The site on this YlmC/YmxH family sporulation protein from Bacillota posed a mixed chemical problem. Valine, leucine and methionine side chains lay among aspartates and a lysine, so an antibody had to cover greasy surface while accommodating charges of both signs.

Target sequence: MKLSDLENKDVVNMMNGKNIGHIVDIKINPSTGGISSVILSPCKPQRGLFSKTEFMELSWSNIKKIGDDVILIHLS

Starting antibody Fv: VH: QVHLQQSGAELLRPGTSVKMSCKASGYDLRGLYIGWTKQRPGHGLEWIGDIILETGKVNYNEKFKGKATLTADKSSSTAYMQFSSLTSEDSAIYYCARYRSFYGDEFAYRYWGQGTSVTVSS VL: DIILTQDELSNPVTSGESVSISCRSSKSVVDSDELIYLNWFLQRPGQSPQLLIYLALIQFSGVSDRFSGSGSGTDFTLEISRVKAEDVGVYYCQQNFGGPYTFGGGTKLEIK

Predicted complex (target, then binder):
């Protein structure tokens, strides 16, 4: 699986069905070489026309399944 | 994108058999299940079973064991369903639909064929 | 077998209004990872079923945000806001938690 494959998938919270956005970056743990977290761009701008886009960071452990079109996450 | 093309309508006599097809096309067919459903006019949908296109492994609804036979030809990416000993109760529209369990986990039948109408004249 | 029960709508729906369609399961369709194997389909007259909602809550790609799913365990609802003429058809819930997979009896939506 390539990183570009992840970028094309909607990230959806399985607990409420809400689309959180898309992966735009990852963080690597240099000690292990593994993915520690993902950086998400939201679907819509926050707080109106003059707000900056706020990227969201999620731990890799929040990812439950990677499907064809969707990445399911668990946020409690 | 996976596309499912089903074979054409069939008019048959009681006691005969029919074999219908569902051809899958698209980019990655590994791990693809083809599921089959029955819909009689004025009735709901009834799951018959599914088949893994690549391996030919089948799961049947017990109600249809001995009646339906599911097969696959992976070289042509085609699933088949054969019904034997046809009766008027087999008159229905039969749909194939796809589900995938490897690599890109699918959680539902996302794409459906157009249906094959089977009419058994009594 | 897991039995899914859908109620009928008592009257045609007024265009632009909202409607709720229910589905009740005879057993829980939630697995140990909290995935809810309950799906919603629309079958328009003369067409194949089409997926609307999967895992009880998630809109399938390209489906209008006027469709939303809710519920857990055994009680589920499909909500359709601002109903349009194109929404006419039969709505089915379906479980793929346990074999054999089963469908509800369908709920017909008509517009007056």
């Amino acid at each position: 699986m390539k990183l570009s494959d992840l970028e094309n998938k909607d990230v959806v919270n399985m607990m409420n069905g809400k689309n959180i956005g898309h992966i735009v970056d990852i963080k690597i743990n240099p000690s292990t070489g593994g993915i520690s977290s993902v950086i998400l761009s939201p679907c819509k701008p926050q707080r109106g026309l003059f707000s900056k886009t706020e990227f969201m960071e999620l731990s890799w452990s929040n990812i439950k399944k990677i499907g064809d079109d969707v990445i399911l996450i668990h946020l409690s | 994108q996976v596309h499912l093309q089903q074979s054409g309508a069939e008019l048959l006599r009681p006691g005969t058999s029919v074999k219908m097809s569902c051809k899958a096309s698209g980019y990655d067919l590994r791990g693809l299940y083809i599921g089959w459903t029955k819909q009689r006019p004025g009735h709901g949908l009834e799951w018959i079973g599914d088949i893994i296109l690549e391996t030919g492994k089948v799961n049947y609804n017990e109600k249809f064991k001995g009646k339906a036979t599911l097969t696959a030809d992976k070289s042509s990416s085609t699933a088949y369903m054969q019904f034997s000993s046809l009766t008027s109760e087999d008159s229905a529209i039969y749909y194939c639909a796809r589900y995938r369990s490897f690599y890109g986990d699918e959680f539902a039948y996302r794409y459906w064929g157009q249906g094959t109408s089977v009419t058994v004249s009594s | 077998d897991i039995i899914l029960t859908q109620d009928e709508l008592s009257n045609p729906v007024t265009s632009g209004e909202s409607v709720s369609i229910s589905c009740r399961s005879s057993k829980s369709v939630v697995d140990s990872d909290e995935l809810i194997y309950l799906n919603w389909f629309l079958q328009r007259p003369g067409q194949s079923p089409q997926l609307l909602i999967y895992l009880a809550l998630i809109q399938f790609s390209g489906v209008s945000d006027r469709f939303s799913g809710s519920g857990s365990g055994t009680d589920f609802t499909l909500e359709i806001s601002r109903v349009k003429a194109e929404d006419v058809g039969v709505y089915y819930c379906q479980q793929n938690f346990g074999g054999p997979y089963t469908f509800g009896g369908g709920t017909k939506l008509e517009i007056k």

HC and LC denote the antibody's heavy and light chains, numbered sequentially along each; residues without either tag belong to the target. Every structure and outcome here came from computation, not from an experiment.

At the start, HC Phe107 packed against Lys65 and Leu72, while HC Arg100 and HC Arg110 formed salt bridges with Asp68 and Asp69. LC Leu35, LC Leu57 and LC Ile58 covered Val12 and the loop from Met14 to Asn16.

## Mutant 1

HC Y103T/D105R with LC I58L reduced predicted binding. The two HC positions, in CDR-H3, had only grazed the stretch around Ile66, whereas LC Ile58 had rested on Val12. The mutant could not be placed reliably, so its contacts and the substitution responsible were unknown.

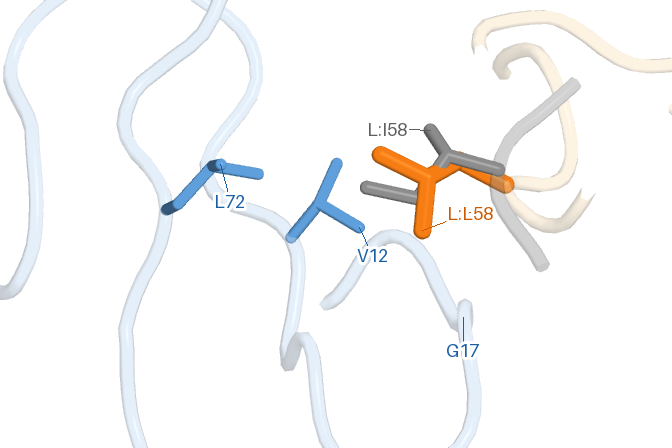
LC I58L near Val12, Gly17 and Leu72, with the old side chain gray, the new one orange and target residues blue. Each close-up shows one of several predicted models, with close polar atoms joined by dashes; the discussion ignores those that don't recur across predictions.

## Mutant 2

HC F107M with LC E34T/L57W was predicted to impair binding. The substitutions altered the ring on Lys65 and Leu72, a hydrogen-bond partner of His74, and the leucine on Met15 and Asn16. No dependable complex emerged, perhaps because three contacts changed at once.

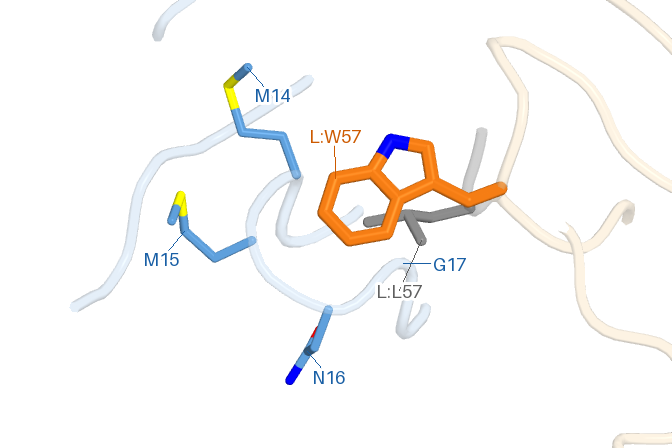
LC L57W beside Met14, Met15, Asn16 and Gly17.

## Mutant 3

For HC G104R/F107I with LC L35K, the predicted effect was negative. The binding mode became uncertain. Lysine in place of LC Leu35 may have been repelled by Lys65, and isoleucine lacks the broad face that HC Phe107 had offered Leu72.

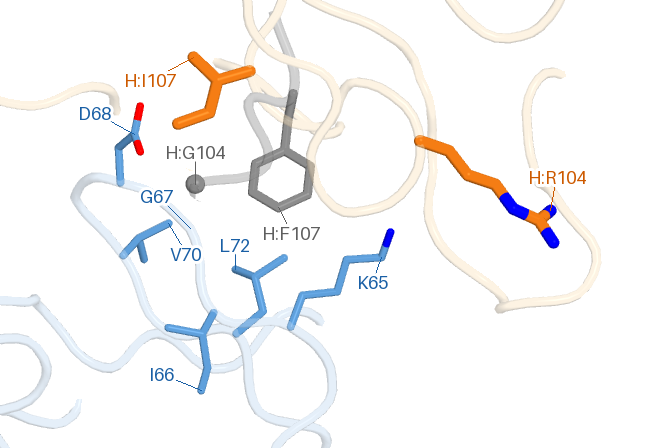
HC G104R/F107I laid onto the earlier design's pose, with Lys65, Asp68 and Leu72.

## Mutant 4

HC G104N with LC D33P/L55I was inferior by the score. The original residues had merely brushed Ile66 to Asp68, Met14 and Leu72, respectively. Such faint contacts did not explain why the pose became unreliable, although replacing glycine or adding proline can restrict a loop.

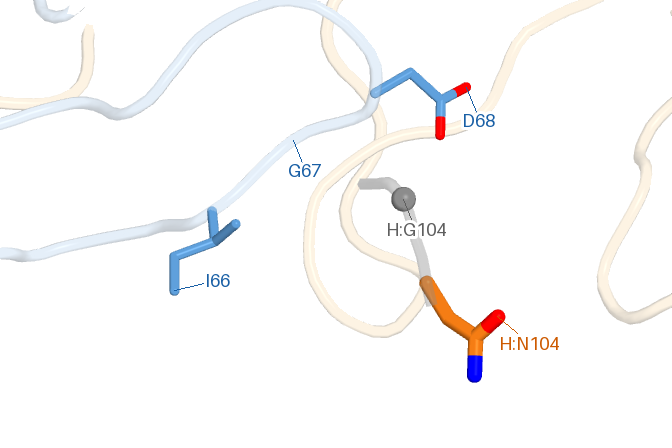
HC G104N laid onto the earlier design's pose, near Ile66, Gly67 and Asp68.

## Mutant 5

With HC F107L and LC E34P/L55E, predicted binding was reduced. No trustworthy placement was found. Proline could not supply the side-chain hydrogen bond that LC Glu34 had made to His74, and the new glutamate brought charge to a position bordering hydrophobic Leu72.

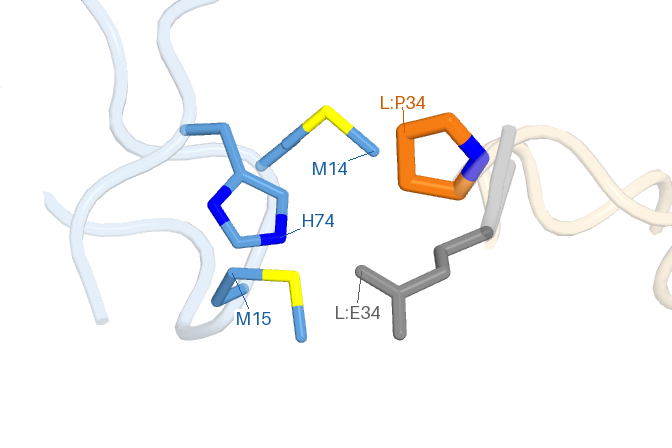
LC E34P laid onto the earlier design's pose, near Met14, Met15 and His74.

## Mutant 6

HC G104A with LC L57I/F60S had a negative predicted effect. Of the residues replaced, only LC Leu57 had packed firmly, against Met15 and Asn16. Isoleucine branches closer to the backbone and may have fitted that loop poorly, but the pose was too uncertain to tell.

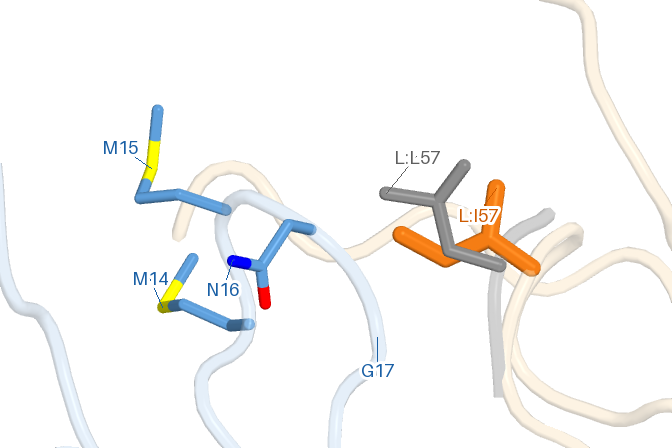
LC L57I beside the loop from Met14 to Gly17.

## Mutant 7

HC G104R with LC D33E left predicted binding essentially unchanged. LC Asp33 had skimmed Met14, whereas glutamate, one methylene longer, formed a salt bridge with Lys65. HC Arg104 found no stable partner, giving up the glycine's light touch on Ile66 to Asp68. Neither substitution was retained.

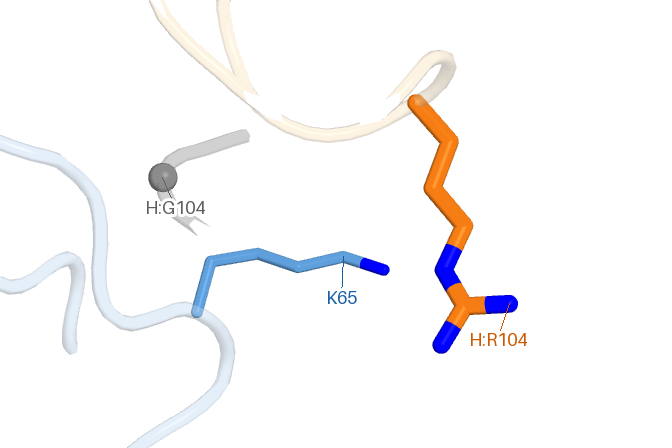
HC G104R with Lys65, the old binder laid onto the new pose.

## Mutant 8

LC L35V/Y54S was predicted to impair binding. LC Leu35 had lain against Met14 and Lys65, and framework residue LC Tyr54 had just reached Val70. Shrinking both plausibly left gaps, though no convincing complex was available to check. The starting design remained the parent sequence.

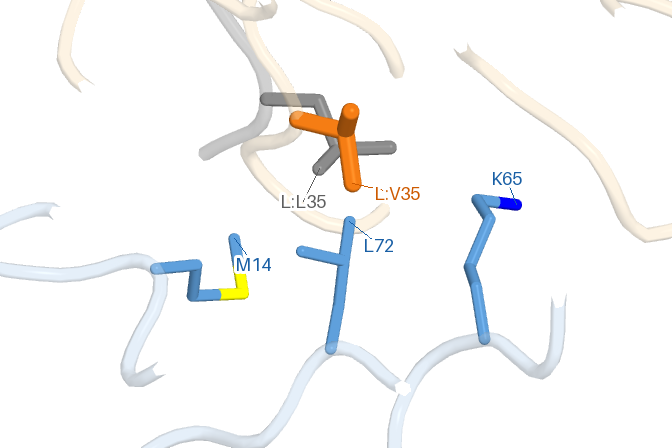
LC L35V near Met14, Lys65 and Leu72.

## Mutant 9

LC D33E/S61R improved predicted binding and became the parent sequence. LC Glu33 again paired with Lys65. In CDR-L2, LC Ser61 had made no lasting contact, while arginine reached the edge of Asp69. Both substitutions complemented target charges, but since the glutamate had also appeared in neutral mutant 7, its bridge alone may not have explained the gain.

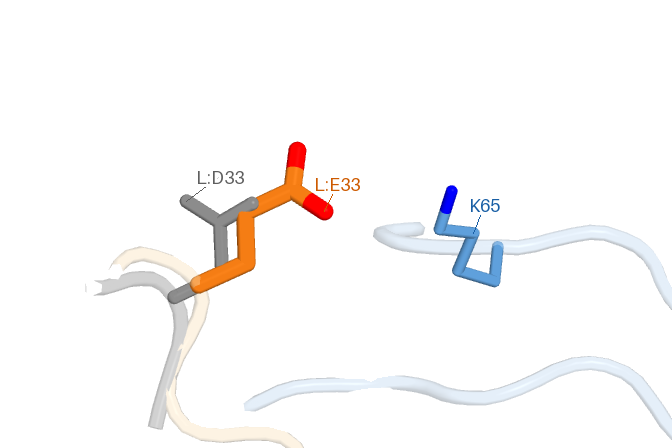
LC D33E with Lys65.

## Mutant 10

HC F102G with LC L57F was superior by the score, and both were carried forward. LC Phe57 packed on Met15 and Asn16 as leucine had, probably offering them a broader surface. HC position 102 made no persistent contact before or after, but glycine could have let CDR-H3 settle differently. The two effects could not be separated.

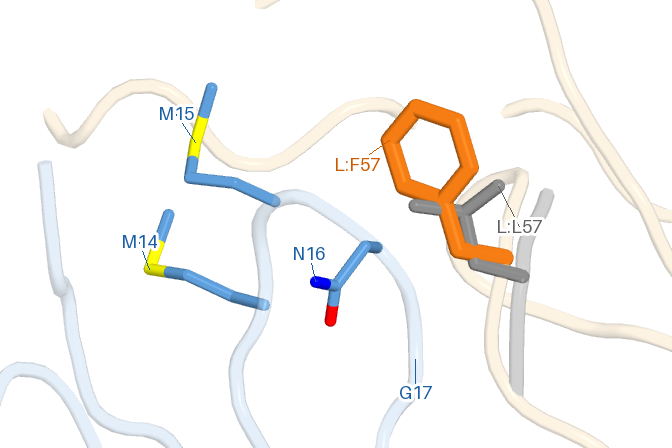
LC L57F against Met14, Met15, Asn16 and Gly17.

## Mutant 11

HC R30T/I52N sharply reduced predicted binding. Neither position, in CDR-H1 and CDR-H2, engaged the target in either form. Yet HC Asp105 lost its backbone-to-backbone hydrogen bond with Asp68, and HC Phe107 lost its packing on Gly67. This suggested an indirect effect on how CDR-H3 was held.

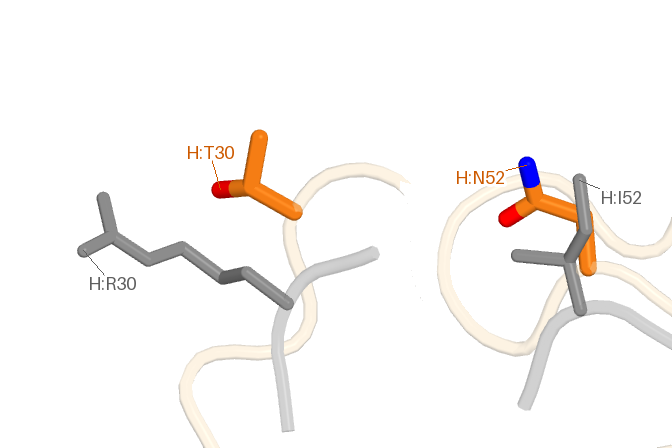
HC R30T/I52N, with no target residue close enough to be drawn.

## Mutant 12

The predicted effect of HC G104D with LC F57L was strongly negative. Where glycine had lightly touched Gly67 and Asp68, HC Asp104 pressed against Asp68, bringing like charges together. The restored LC Leu57 kept Asn16 but lost Met15. Repulsion and poorer packing could both have contributed.

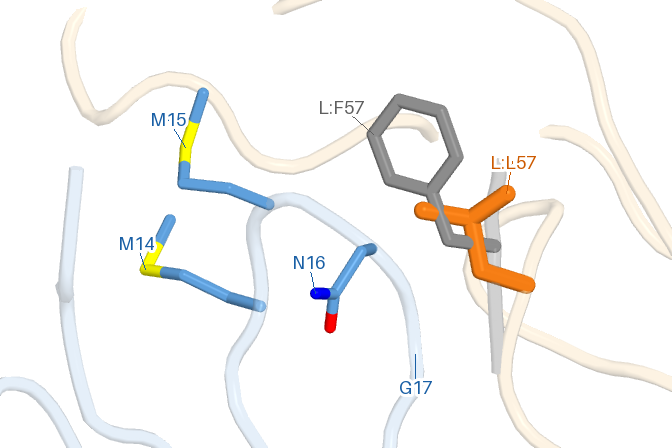
LC F57L beside the loop from Met14 to Gly17.

## Mutant 13

HC G104R with LC V29L/F60R was predicted to improve binding, giving a new parent sequence. HC Arg104 packed on Asp68 and formed a salt bridge with it, unlike in mutant 7, so its usefulness apparently depended on the surrounding sequence.

Neither substituted LC position held a contact before or after, but others shifted. LC Ile58 gained Leu72, and LC Arg61 traded the salt bridge it had by then formed with Asp69 for one with Asp10, adding a hydrogen bond to the Asn8 backbone. Credit therefore belonged to the three substitutions together.

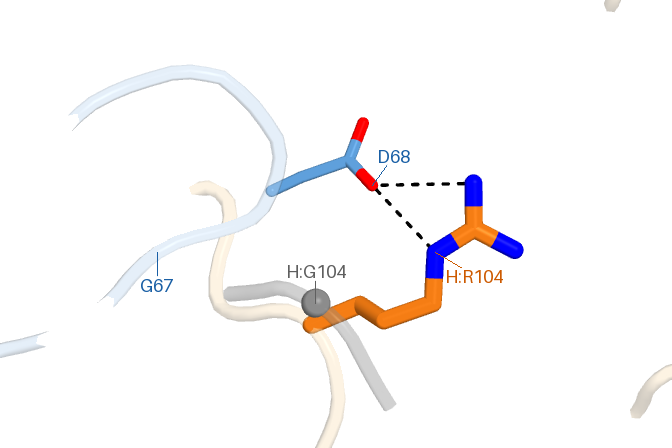
HC G104R with Gly67 and Asp68.

## Mutant 14

Under LC L35K/F57H, predicted binding was greatly reduced. Polar side chains replaced the hydrophobic ones covering Met14, Lys65, Met15 and Asn16, and the antibody no longer had a well-defined placement. As in mutant 3, lysine facing Lys65 was one suspect; histidine may also have suited Met15 poorly.

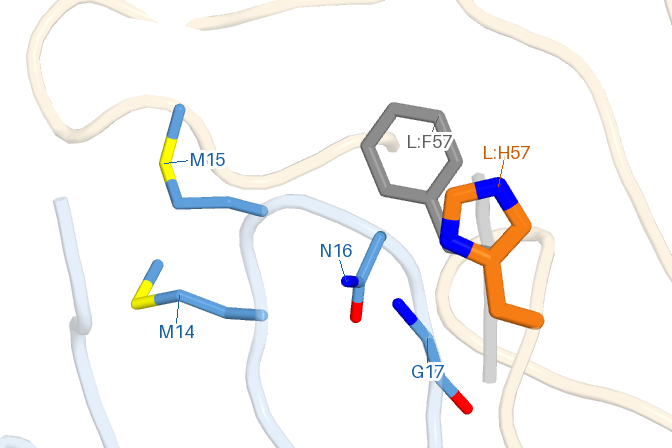
LC F57H near Met14, Met15, Asn16 and Gly17.

## Mutant 15

HC R110T with LC L55Y proved inferior by the score. Tyrosine packed on Leu72, which leucine had only grazed, but threonine gave up the salt bridge to Asp69. LC Arg61 bridged to that aspartate instead and LC Glu34 packed on His74, while LC Glu33 lost Lys65. The new contacts apparently did not repay the lost charge pairs.

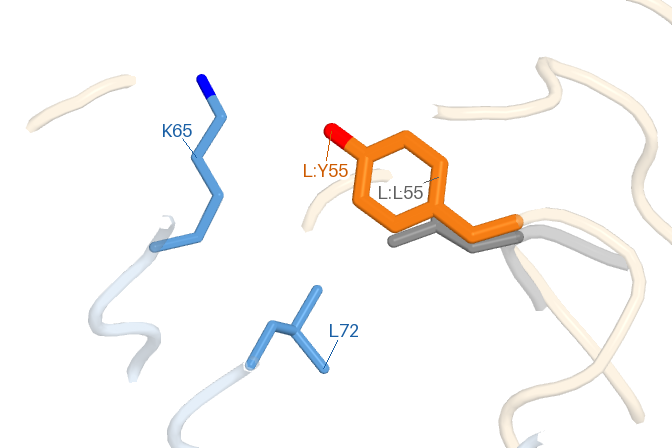
LC L55Y near Lys65 and Leu72.

## Mutant 16

HC E106R/F107V was predicted to impair binding severely. Reversing the charge of HC Glu106 might have relieved its repulsion with Asp68, but valine was probably too small to span Lys65, Gly67, Val70 and Leu72 as HC Phe107 had. With no credible pose, neither idea could be confirmed.

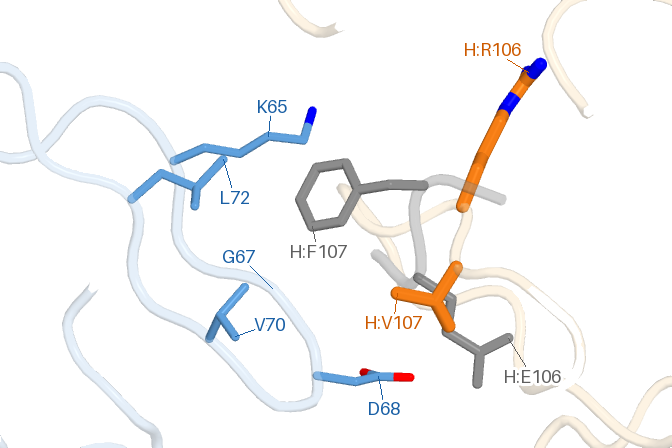
HC E106R/F107V near Lys65, Gly67, Asp68, Val70 and Leu72.

## What the predictions favored

Mutant 13 was the best design, far superior to the start in predicted binding and with a confidently modelled interface. It carried HC F102G/G104R and LC V29L/D33E/L57F/F60R/S61R.

Final sequence: VH: QVHLQQSGAELLRPGTSVKMSCKASGYDLRGLYIGWTKQRPGHGLEWIGDIILETGKVNYNEKFKGKATLTADKSSSTAYMQFSSLTSEDSAIYYCARYRSGYRDEFAYRYWGQGTSVTVSS VL: DIILTQDELSNPVTSGESVSISCRSSKSLVDSEELIYLNWFLQRPGQSPQLLIYLAFIQRRGVSDRFSGSGSGTDFTLEISRVKAEDVGVYYCQQNFGGPYTFGGGTKLEIK

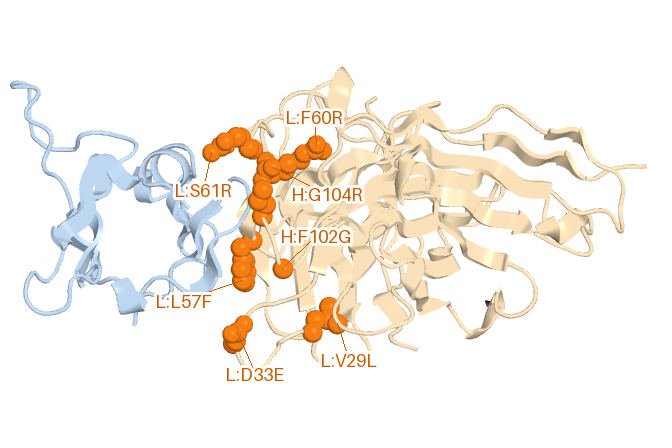
The final complex, with the target pale blue, the binder pale orange and side chains that differ from the start as orange spheres.

The predictions favored a hydrophobic center: HC Phe107 across Lys65, Gly67, Val70 and Leu72, LC Leu35 on Met14 and Lys65, LC Phe57 on Met15 and Asn16, and LC Ile58 on Val12 and Leu72. Every mutant that replaced HC Phe107 or LC Leu35 fared worse, though always with other substitutions present.

Around that center they favored long, charged side chains: HC Arg104 for Asp68, HC Arg110 for Asp69, LC Arg61 for Asp10 and LC Glu33 for Lys65. Hydrogen bonds from LC Glu34 to His74 and from the HC Asp105 backbone to Asp68 completed the interface.

They argued against smaller or polar residues in the hydrophobic center, lysine facing Lys65, further acid beside Asp68, and changing HC Arg30 and HC Ile52 together, even though neither touched the target.